# An antibody Fv against an anti-sigma factor antagonist

Our target is an anti-sigma factor antagonist from the PVC group of bacteria, possibly a single domain of the full protein. The site combines a helical face, rich in acidic residues, with neighbouring strands and loops that include the N-terminus.

Here is the target: MALVLKVVESKPRVFMVSLTGKLDSATYPALEEKIDYLISEGGAKVITLDLAELEFISSMGVRVMFKAKKDLARTGGSLFLARVPPPVAKVLEIISALPSMRIFSSVEELDAYLAKMQKEPGGA

And here is the starting Fv: VH: EVQLQESGPGLVKPSETLSLTCTVSGFSVRHSRVSWVRQPPGKGLEWLGVMRSRGRTTYNSVFKSRLTISKDNSKNQVSLKLSSVTAADTAVYYCARDDFIIDALLYWGQGTLVTVSS VL: DIVLTQSPDSLAVSLGERATINCRASESVTVRDITVLHWFQQKPGQPPKLLIYRGSDRASGIPDRFSGSGSRTDFTLTISSLQAEDVAVYYCHQRFSEPGTFGGGTKVEIK

Folding the sequences together gives this model.
Amino acid sequence: MALVLKVVESKPRVFMVSLTGKLDSATYPALEEKIDYLISEGGAKVITLDLAELEFISSMGVRVMFKAKKDLARTGGSLFLARVPPPVAKVLEIISALPSMRIFSSVEELDAYLAKMQKEPGGA
Amino acid sequence: EVQLQESGPGLVKPSETLSLTCTVSGFSVRHSRVSWVRQPPGKGLEWLGVMRSRGRTTYNSVFKSRLTISKDNSKNQVSLKLSSVTAADTAVYYCARDDFIIDALLYWGQGTLVTVSS
Amino acid sequence: DIVLTQSPDSLAVSLGERATINCRASESVTVRDITVLHWFQQKPGQPPKLLIYRGSDRASGIPDRFSGSGSRTDFTLTISSLQAEDVAVYYCHQRFSEPGTFGGGTKVEIK
């Protein structure tokens, strides 16, 4: 099964990337390329990965997420996760990725957080 | 502004190698995905292959044994080489790039005609 | 590779009438209601121009008379009221699975 990525720029330099399907050793390059585009061409400050429709994630998929977080941090940006399904959450827990990731249970929770960041510049 | 421009010889002899260069501006090939598509005269579009940001390539299986796509990040160029050409390789050759939001081939070069003839 | 079959190969339609173009994929290009099939218009001497992406979304600047529909393997491009400038060849294209592929094209002419 392929991985399908849908991008929405909700505010300038703030992107939501929705993942549908499987993020594994065959499909991770597509996500990697998309994130590279958003950072270099879109000037991304915030990228949120919406995982609600993600069926599976491998260790390679998690590595892409960590690399994206690091790349964004170099320019003061942030990587967030949203709507993590239980099978995916279990993989993140096993790999000890949960403490390193900011995860939102809903789009509304994310939007509220981003609104606070806009009012209080200098947040990490 | 995103622009792509194909360049190379308009005439190539049979059995030789067709070489084309796509020069881009308004974006970086280091962080983008550029595809090659061709169209024989009076016929439909044929996808040839793609150069990805990290240097991986995927080729149409019909052309895989003869096709090489490469890039030069410092010159902002993507190149196509098709070896052992015949008259069947006469076509207009396009390079094209995805729009990163809609994820579709929105940006196309004007195309360059390559004729394979003695 | 996913094969896209367009029908008809050519179509003659009176000005102001509806034109309907079909594209059938050898495998589904839709997952969880997300379609990765696109439509292009090509006029003589020009590169292809994106009309519809992801099955039904119009690209910027594309008139309302163009619409796309369908899912999984069966897709339709509709021109609700044909204009003289719509005389062109129309292609469907998928990038759901690599390698990306094009349909054979449908030539639309004025009757």
């Amino acid at each position: 099964m392929a991985l399908v990525l849908k991008v929405v720029e909700s505010k300038p330099r703030v992107f939501m990337v929705s993942l549908t399907g499987k993020l594994d050793s065959a499909t991770y390059p597509a996500l990697e390329e998309k994130i590279d585009y958003l950072i270099s061409e879109g000037g991304a400050k915030v990228i949120t990965l919406d995982l609600a429709e993600l069926e599976f994630i491998s260790s390679m998929g998690v590595r892409v997420m960590f690399k994206a977080k690091k790349d964004l941090a170099r320019t003061g940006g942030s990587l967030f996760l949203a709507r993590v399904p239980p099978p995916v959450a279990k993989v993140l827990e096993i790999i000890s990725a949960l403490p390193s990731m900011r995860i939102f249970s809903s789009v509304e929770e994310l939007d509220a957080y981003l609104a606070k960041m806009q009012k209080e510049p200098g947040g990490a | 502004e995103v622009q792509l421009q194909e360049s190379g010889p308009g005439l190539v002899k049979p059995s030789e190698t067709l070489s084309l260069t796509c020069t881009v501006s308004g974006f970086s090939v280091r962080h983008s995905r550029v595809s090659w598509v061709r169209q024989p005269p009076g016929k439909g579009l044929e996808w040839l292959g793609v150069m990805r940001s990290r240097g991986r390539t995927t080729y149409n299986s019909v052309f895989k044994s003869r096709l090489t796509i490469s890039k030069d990040n410092s010159k902002n160029q993507v190149s196509l080489k098709l070896s052992s050409v015949t008259a069947a390789d006469t076509a207009v050759y396009y390079c094209a790039r995805d729009d990163f939001i809609i994820d579709a081939l929105l940006y196309w070069g004007q195309g360059t005609l390559v004729t394979v003839s003695s | 590779d996913i094969v896209l079959t367009q029908s008809p190969d050519s179509l003659a339609v009176s000005l102001g009438e509806r034109a309907t173009i079909n594209c059938r994929a050898s495998e589904s290009v839709t997952v969880r209601d997300i379609t990765v099939l696109h439509w292009f218009q090509q006029k003589p001497g020009q590169p292809p121009k994106l009309l519809i992406y992801r099955g039904s979304d119009r690209a910027s600047g594309i008139p309302d008379r163009f619409s796309g529909s369908g899912s999984r393997t069966d897709f339709t491009l509709t021109i609700s009221s044909l204009q003289a400038e719509d005389v062109a060849v129309y292609y469907c294209h998928q990038r759901f699975s690599e390698p990306g592929t094009f349909g054979g094209g449908t030539k639309v002419e004025i009757k």

Antibody residues carry H: for the heavy chain or L: for the light, numbered sequentially along each; residues without a prefix are the target's. Every structure here is a computer model, and every binding outcome is a prediction drawn from such models, not a measurement. We compare each mutant with the baseline, the best design so far.

## The heavy-chain loops and CDR-L1

We begin with H:Ser28 to His and H:Arg52 to Asn, and predicted affinity is about the same. In CDR-H1, H:His28 keeps a hydrogen bond to Glu41. In CDR-H2, H:Asn52 still touches Glu33 but gives up the salt bridge, while H:Ser53 gains a hydrogen bond to that glutamate, perhaps compensating. We keep the starting design.

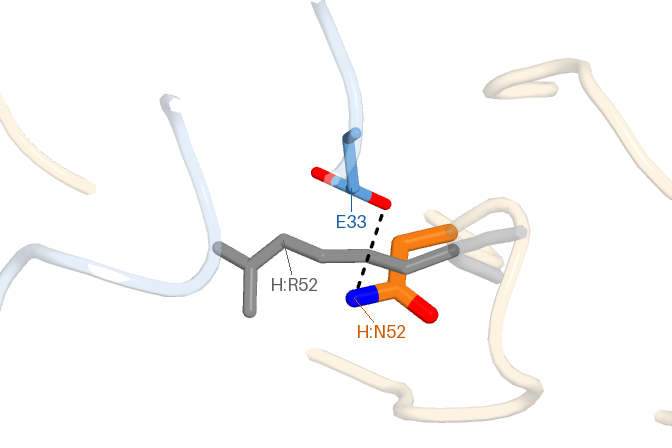
H:Arg52 to Asn beside Glu33, with the old side chain gray, the new one orange and target residues blue. The close-ups each come from a single predicted structure, whose polar contacts are dashed; a bond that most other predictions lack is treated as absent in the text.

Now take L:Ile34 to Val, in CDR-L1. This is predicted to be tolerated, with no real gain. Valine is a carbon shorter yet still rests against Val4 and Thr20, so either branched hydrophobic residue seems to serve. The baseline stands.

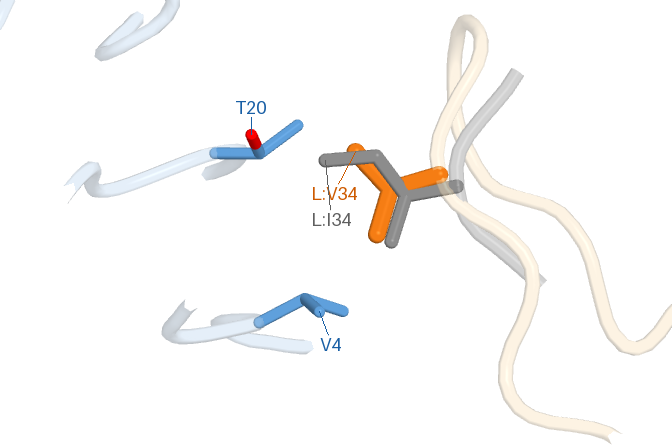
L:Ile34 to Val, with Val4 and Thr20.

Next come H:His31 to Tyr and L:Val36 to Leu, and the modelled interaction gets stronger. The histidine in CDR-H1 lay against Ser40; the larger tyrosine reaches Glu41 too. In CDR-L1, L:Leu36 keeps the contact with Val4. Around Glu33, H:Ser53 and H:Phe100 gain contacts as H:Arg52 loses its salt bridge. Broader coverage of the helix may help, though we cannot separate the substitutions. Both enter the baseline.

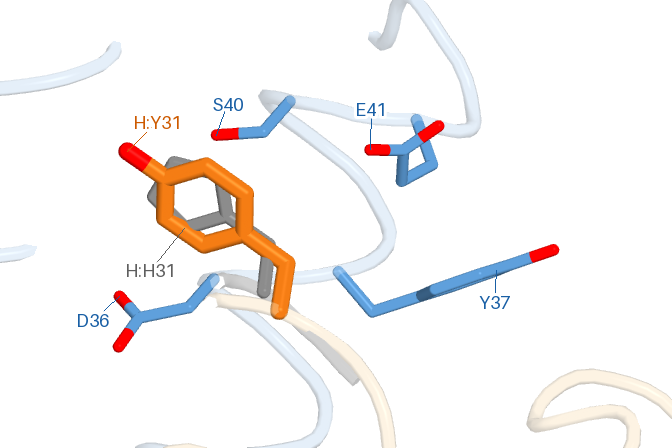
H:His31 to Tyr, with Asp36, Tyr37, Ser40 and Glu41.

With L:Val31 to Arg, in CDR-L1, the calculation is essentially indifferent. Valine touched Met1 and Val4; arginine lies along Val4 and Thr20 and forms a salt bridge with Glu55. An exposed ion pair may barely repay the cost of displacing water and ordering a long side chain. We keep the valine.

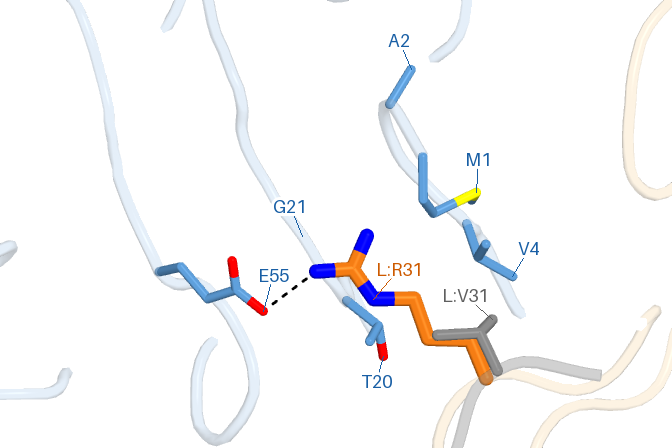
L:Val31 to Arg, with Met1, Val4, Thr20 and Glu55.

## CDR-H3 and the loops on either side

In CDR-H3, we change H:Asp103 to Asn, and predicted affinity is far lower. The aspartate formed a salt bridge with Lys34, and the mutant cannot be placed reliably on the target. Asparagine has nearly the same shape without the charge, so we infer that this ion pair matters greatly. The aspartate stays.

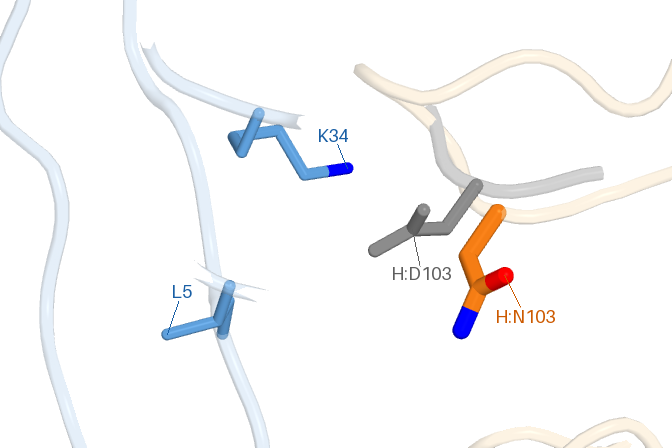
H:Asp103 to Asn, with Leu5 and Lys34.

The pair H:Phe27 to Leu and L:Val36's replacement, L:Leu36, to His is disfavored by the calculation. In CDR-H1, H:Leu27 sits against Glu41, which the phenylalanine only grazed, and L:His36 still meets Val4. But hydrogen bonds from H:Ser53 to Glu33 and H:Arg97 to Tyr37 disappear, as does the contact of H:Ile101 with Val7. Those losses may outweigh a restored bridge from H:Arg52 to Glu33. We retain neither substitution.

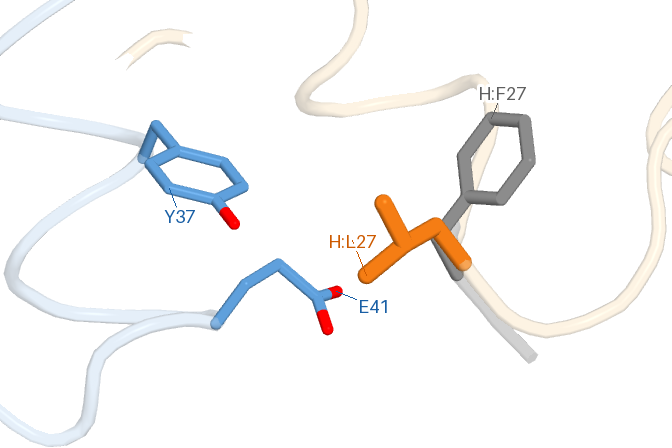
H:Phe27 to Leu, with Tyr37 and Glu41.

Over in CDR-L1, L:Arg32 to Ile makes the modelled interaction weaker. Both side chains touch Thr20 and Glu53, but only arginine makes a salt bridge with Glu53. Contact alone apparently cannot replace charge pairing here, and the baseline is unchanged.

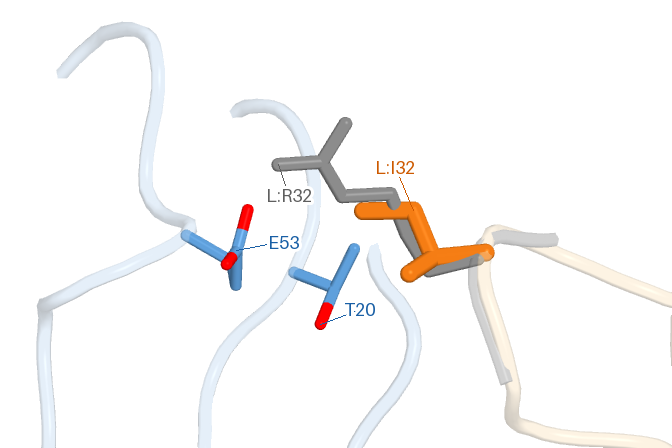
L:Arg32 to Ile, with Thr20 and Glu53.

Our next mutant combines H:Ser32 to Asn with H:Asp103 to Glu, and is predicted to be severely damaging. No trustworthy binding arrangement emerges. The serine, in CDR-H1, had no stable target contact, while the aspartate paired with Lys34. Glutamate keeps the charge but may be too long; equally, H:Asn32 may disturb its own loop. Both are dropped.

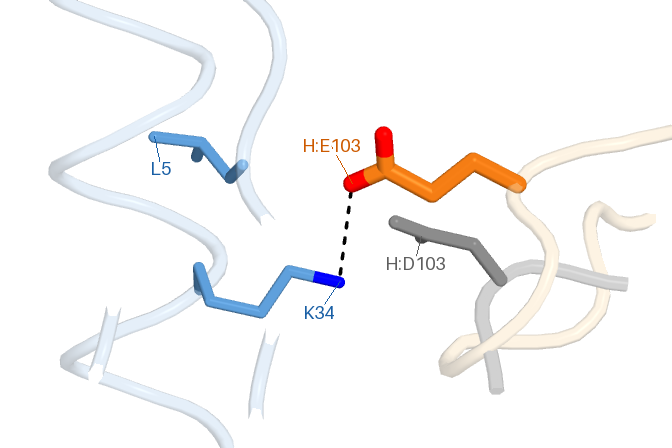
H:Asp103 to Glu, with Leu5 and Lys34.

For H:Ser32 to Arg together with H:Phe100 to Lys, predicted affinity falls steeply. Again the model cannot settle on a complex. In CDR-H3, the phenylalanine lay across Glu33, Lys34 and Tyr37, with a backbone hydrogen bond to Lys34. Lysine would bring like charge near Lys34, but the bulky replacement for the serine could also be responsible. We keep the baseline.

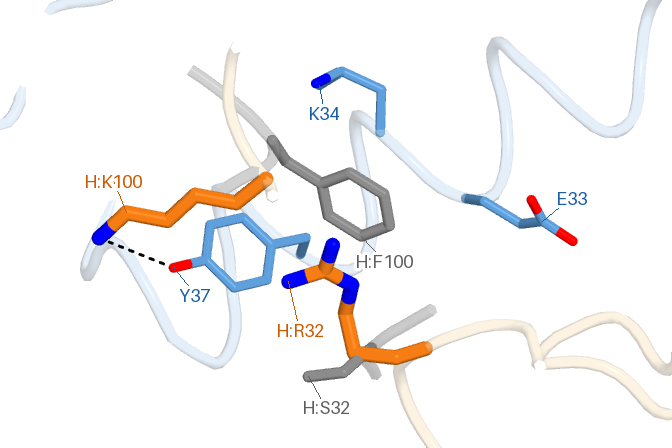
H:Phe100 to Lys and H:Ser32 to Arg, with Glu33, Lys34 and Tyr37.

Then we have H:Ile101 to His and L:Arg54 to Asp, which the calculation strongly disfavors. The isoleucine in CDR-H3 nestled against Val7 and Phe15, and the arginine in CDR-L2 lay along Lys6. The mutant's placement is too uncertain to read. A polar ring on that hydrophobic patch is one possible cause, the charge reversal another. Neither goes forward.

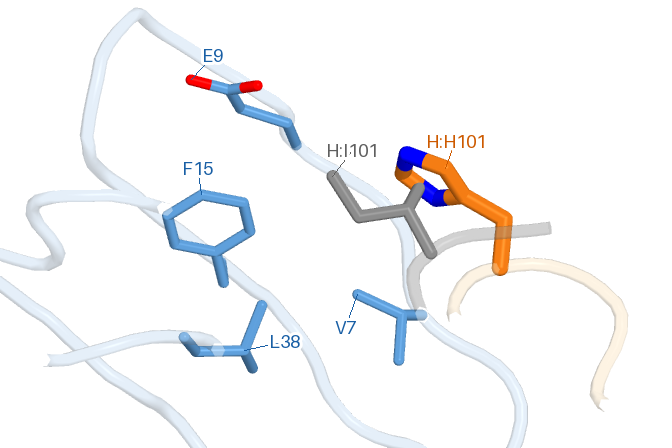
H:Ile101 to His, with Val7, Glu9, Phe15 and Leu38.

## Around CDR-H2 and the hydrophobic patch

Combining H:Tyr31 to His with H:Ser53 to Arg gives a weaker modelled interaction. H:His31 only brushes the helix where tyrosine leaned on Ser40 and Glu41. In CDR-H2, H:Arg53 gains a salt bridge with Asp36 but loses the serine's hydrogen bonds to Glu33, and H:Arg54 loses its close fit with Glu32. The new ion pair seems not to cover these losses, so the baseline holds.

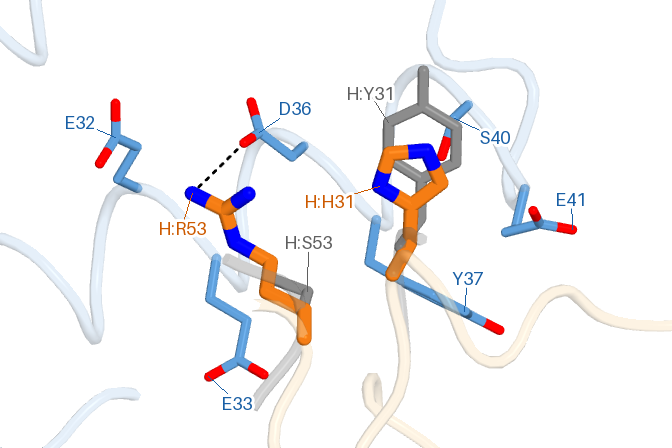
H:Tyr31 to His and H:Ser53 to Arg, with Glu33, Asp36, Ser40 and Glu41.

With H:Arg56 to Tyr and L:Arg32 to Leu, predicted affinity is much lower. We get no dependable model of the complex. H:Arg56, in CDR-H2, had no lasting target contact, whereas L:Arg32 bridged to Glu53. Losing that bridge fits the earlier isoleucine result, though the contacts do not explain the larger drop. Both arginines stay.

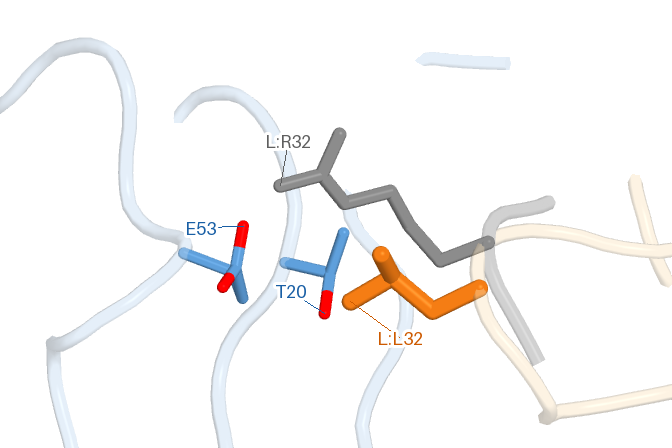
L:Arg32 to Leu, with Thr20 and Glu53.

On its own, H:Ile101 to Arg is predicted to be damaging. Isoleucine fitted against Val7 and Phe15; arginine merely skims Val7 and Glu9, without a salt bridge. H:Ser53 also loses its hold on Glu33, although H:Arg52 regains its bridge there. The patch seems to prefer a compact hydrophobic residue, and we keep the isoleucine.

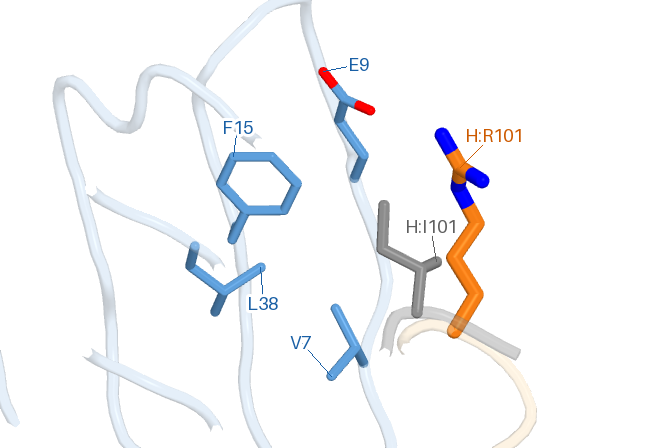
H:Ile101 to Arg, with Val7, Glu9, Phe15 and Leu38.

Back in CDR-H2, H:Arg52 to Lys is favored by the calculation. Both residues make only glancing contact with Glu33, but H:Arg33 now sits closely against that glutamate. The slimmer lysine may leave its neighbour more room, though the contacts offer little further explanation. This mutant becomes the baseline.

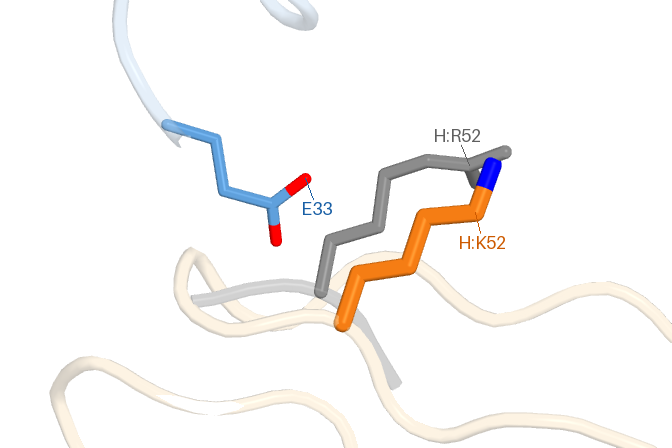
H:Arg52 to Lys, with Glu33.

## CDR-H1, CDR-H3 and CDR-L1

Consider H:Phe27 to Trp with L:Val31 to Ile: predicted affinity is lower. The phenylalanine hardly reached Glu41; tryptophan instead presses against Tyr37, and H:Arg97 loses its hydrogen bond to that tyrosine. L:Ile31 keeps Val4 and trades Met1 for Thr20. Both mutants altering H:Phe27 lose that same hydrogen bond, which suggests a supporting role, though neither isolates it. The baseline stands.

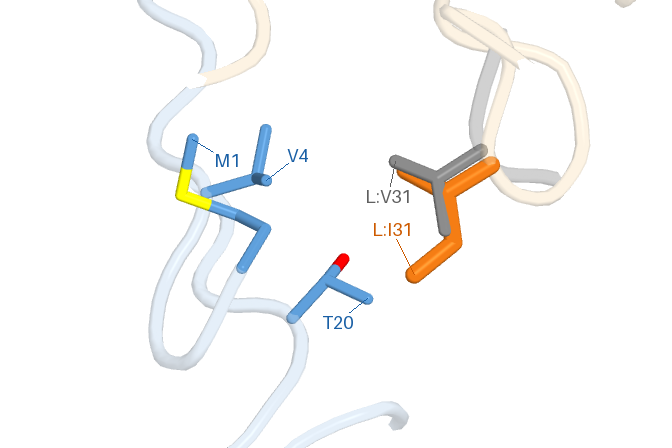
L:Val31 to Ile, with Met1, Val4 and Thr20.

Pairing H:Tyr31 to Arg with H:Ile101 to Tyr weakens the modelled interaction. H:Arg31 adds a hydrogen bond to Ser40 and contact with Glu41, and H:Tyr101 still touches Val7 and Phe15. Yet H:Ser28 loses its backbone hydrogen bond to Glu41, and H:Phe100 leaves Glu33, while light-chain contacts shift. The new side chains may nudge the Fv out of position. We take neither.

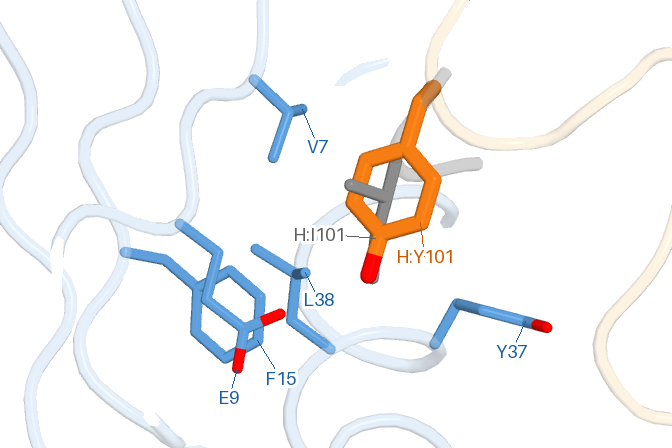
H:Ile101 to Tyr, with Val7, Phe15, Tyr37 and Leu38.

Now H:Phe100 to Leu joins L:Val31 to Arg, and the pair is predicted to be advantageous. H:Leu100 preserves the contacts with Glu33 and Tyr37 and the backbone hydrogen bond to Lys34. L:Arg31, where valine touched Met1 and Val4, lies along Val4 and Thr20, bridges to Glu55 and hydrogen-bonds to the Met1 backbone. H:Arg97 gains a salt bridge with Glu41. L:Arg31 alone made little difference on an earlier baseline, so the benefit may depend on the leucine or on the combination. Both are carried forward.

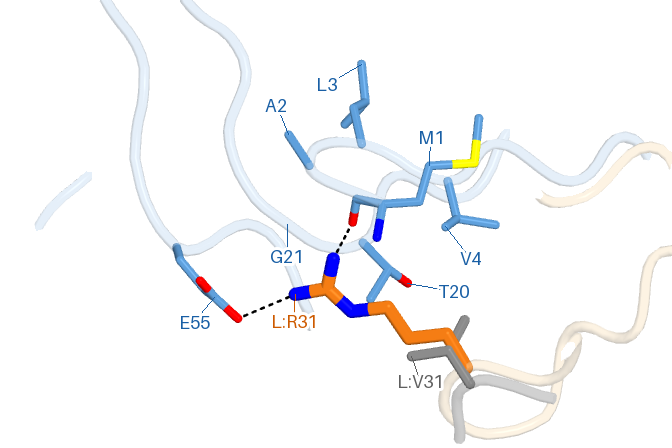
L:Val31 to Arg, with Met1, Val4, Thr20 and Glu55.

## The whole interface

That mutant is our best design, with a confidently modelled interface and far higher predicted affinity than the start. It carries H:His31 to Tyr, H:Arg52 to Lys, H:Phe100 to Leu, L:Val31 to Arg and L:Val36 to Leu.

Its sequence is: VH: EVQLQESGPGLVKPSETLSLTCTVSGFSVRYSRVSWVRQPPGKGLEWLGVMKSRGRTTYNSVFKSRLTISKDNSKNQVSLKLSSVTAADTAVYYCARDDLIIDALLYWGQGTLVTVSS VL: DIVLTQSPDSLAVSLGERATINCRASESVTRRDITLLHWFQQKPGQPPKLLIYRGSDRASGIPDRFSGSGSRTDFTLTISSLQAEDVAVYYCHQRFSEPGTFGGGTKVEIK

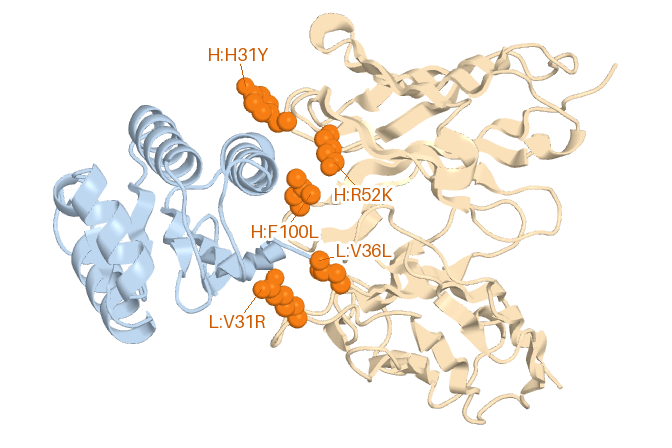
The whole final complex, with the target pale blue, the binder pale orange and side chains that differ from the start as orange spheres.

So what does this target want? The predictions favor charge matching around a hydrophobic centre. The clearest evidence is for H:Asp103 opposite Lys34, L:Arg32 opposite Glu53, and the compact H:Ile101, which finishes against Phe15, Tyr37 and Leu38. Beside it, H:Leu100 supplies a nonpolar side chain and a backbone bond to Lys34.

Along the acidic helix, the favored design presents H:Arg33 to Glu33, H:Arg54 to Glu32 and Asp36, and H:Arg97 to Tyr37 and Glu41, although these arginines are never varied. It keeps the small, hydrogen-bonding H:Ser53 at Glu33, with H:Lys52 nearby and H:Tyr31 against Ser40. On the strand side, L:Ile34 covers Val4, where valine also serves, and L:Arg31 reaches Glu55.

The predictions argue against neutralizing H:Asp103, making L:Arg32 hydrophobic, or putting a charge in place of H:Ile101. They also suggest caution with H:Phe27 and H:Ser32, which scarcely meet the target and are changed only in disfavored pairs. And they do not reward every added salt bridge: a new contact is most promising when the surrounding ones survive.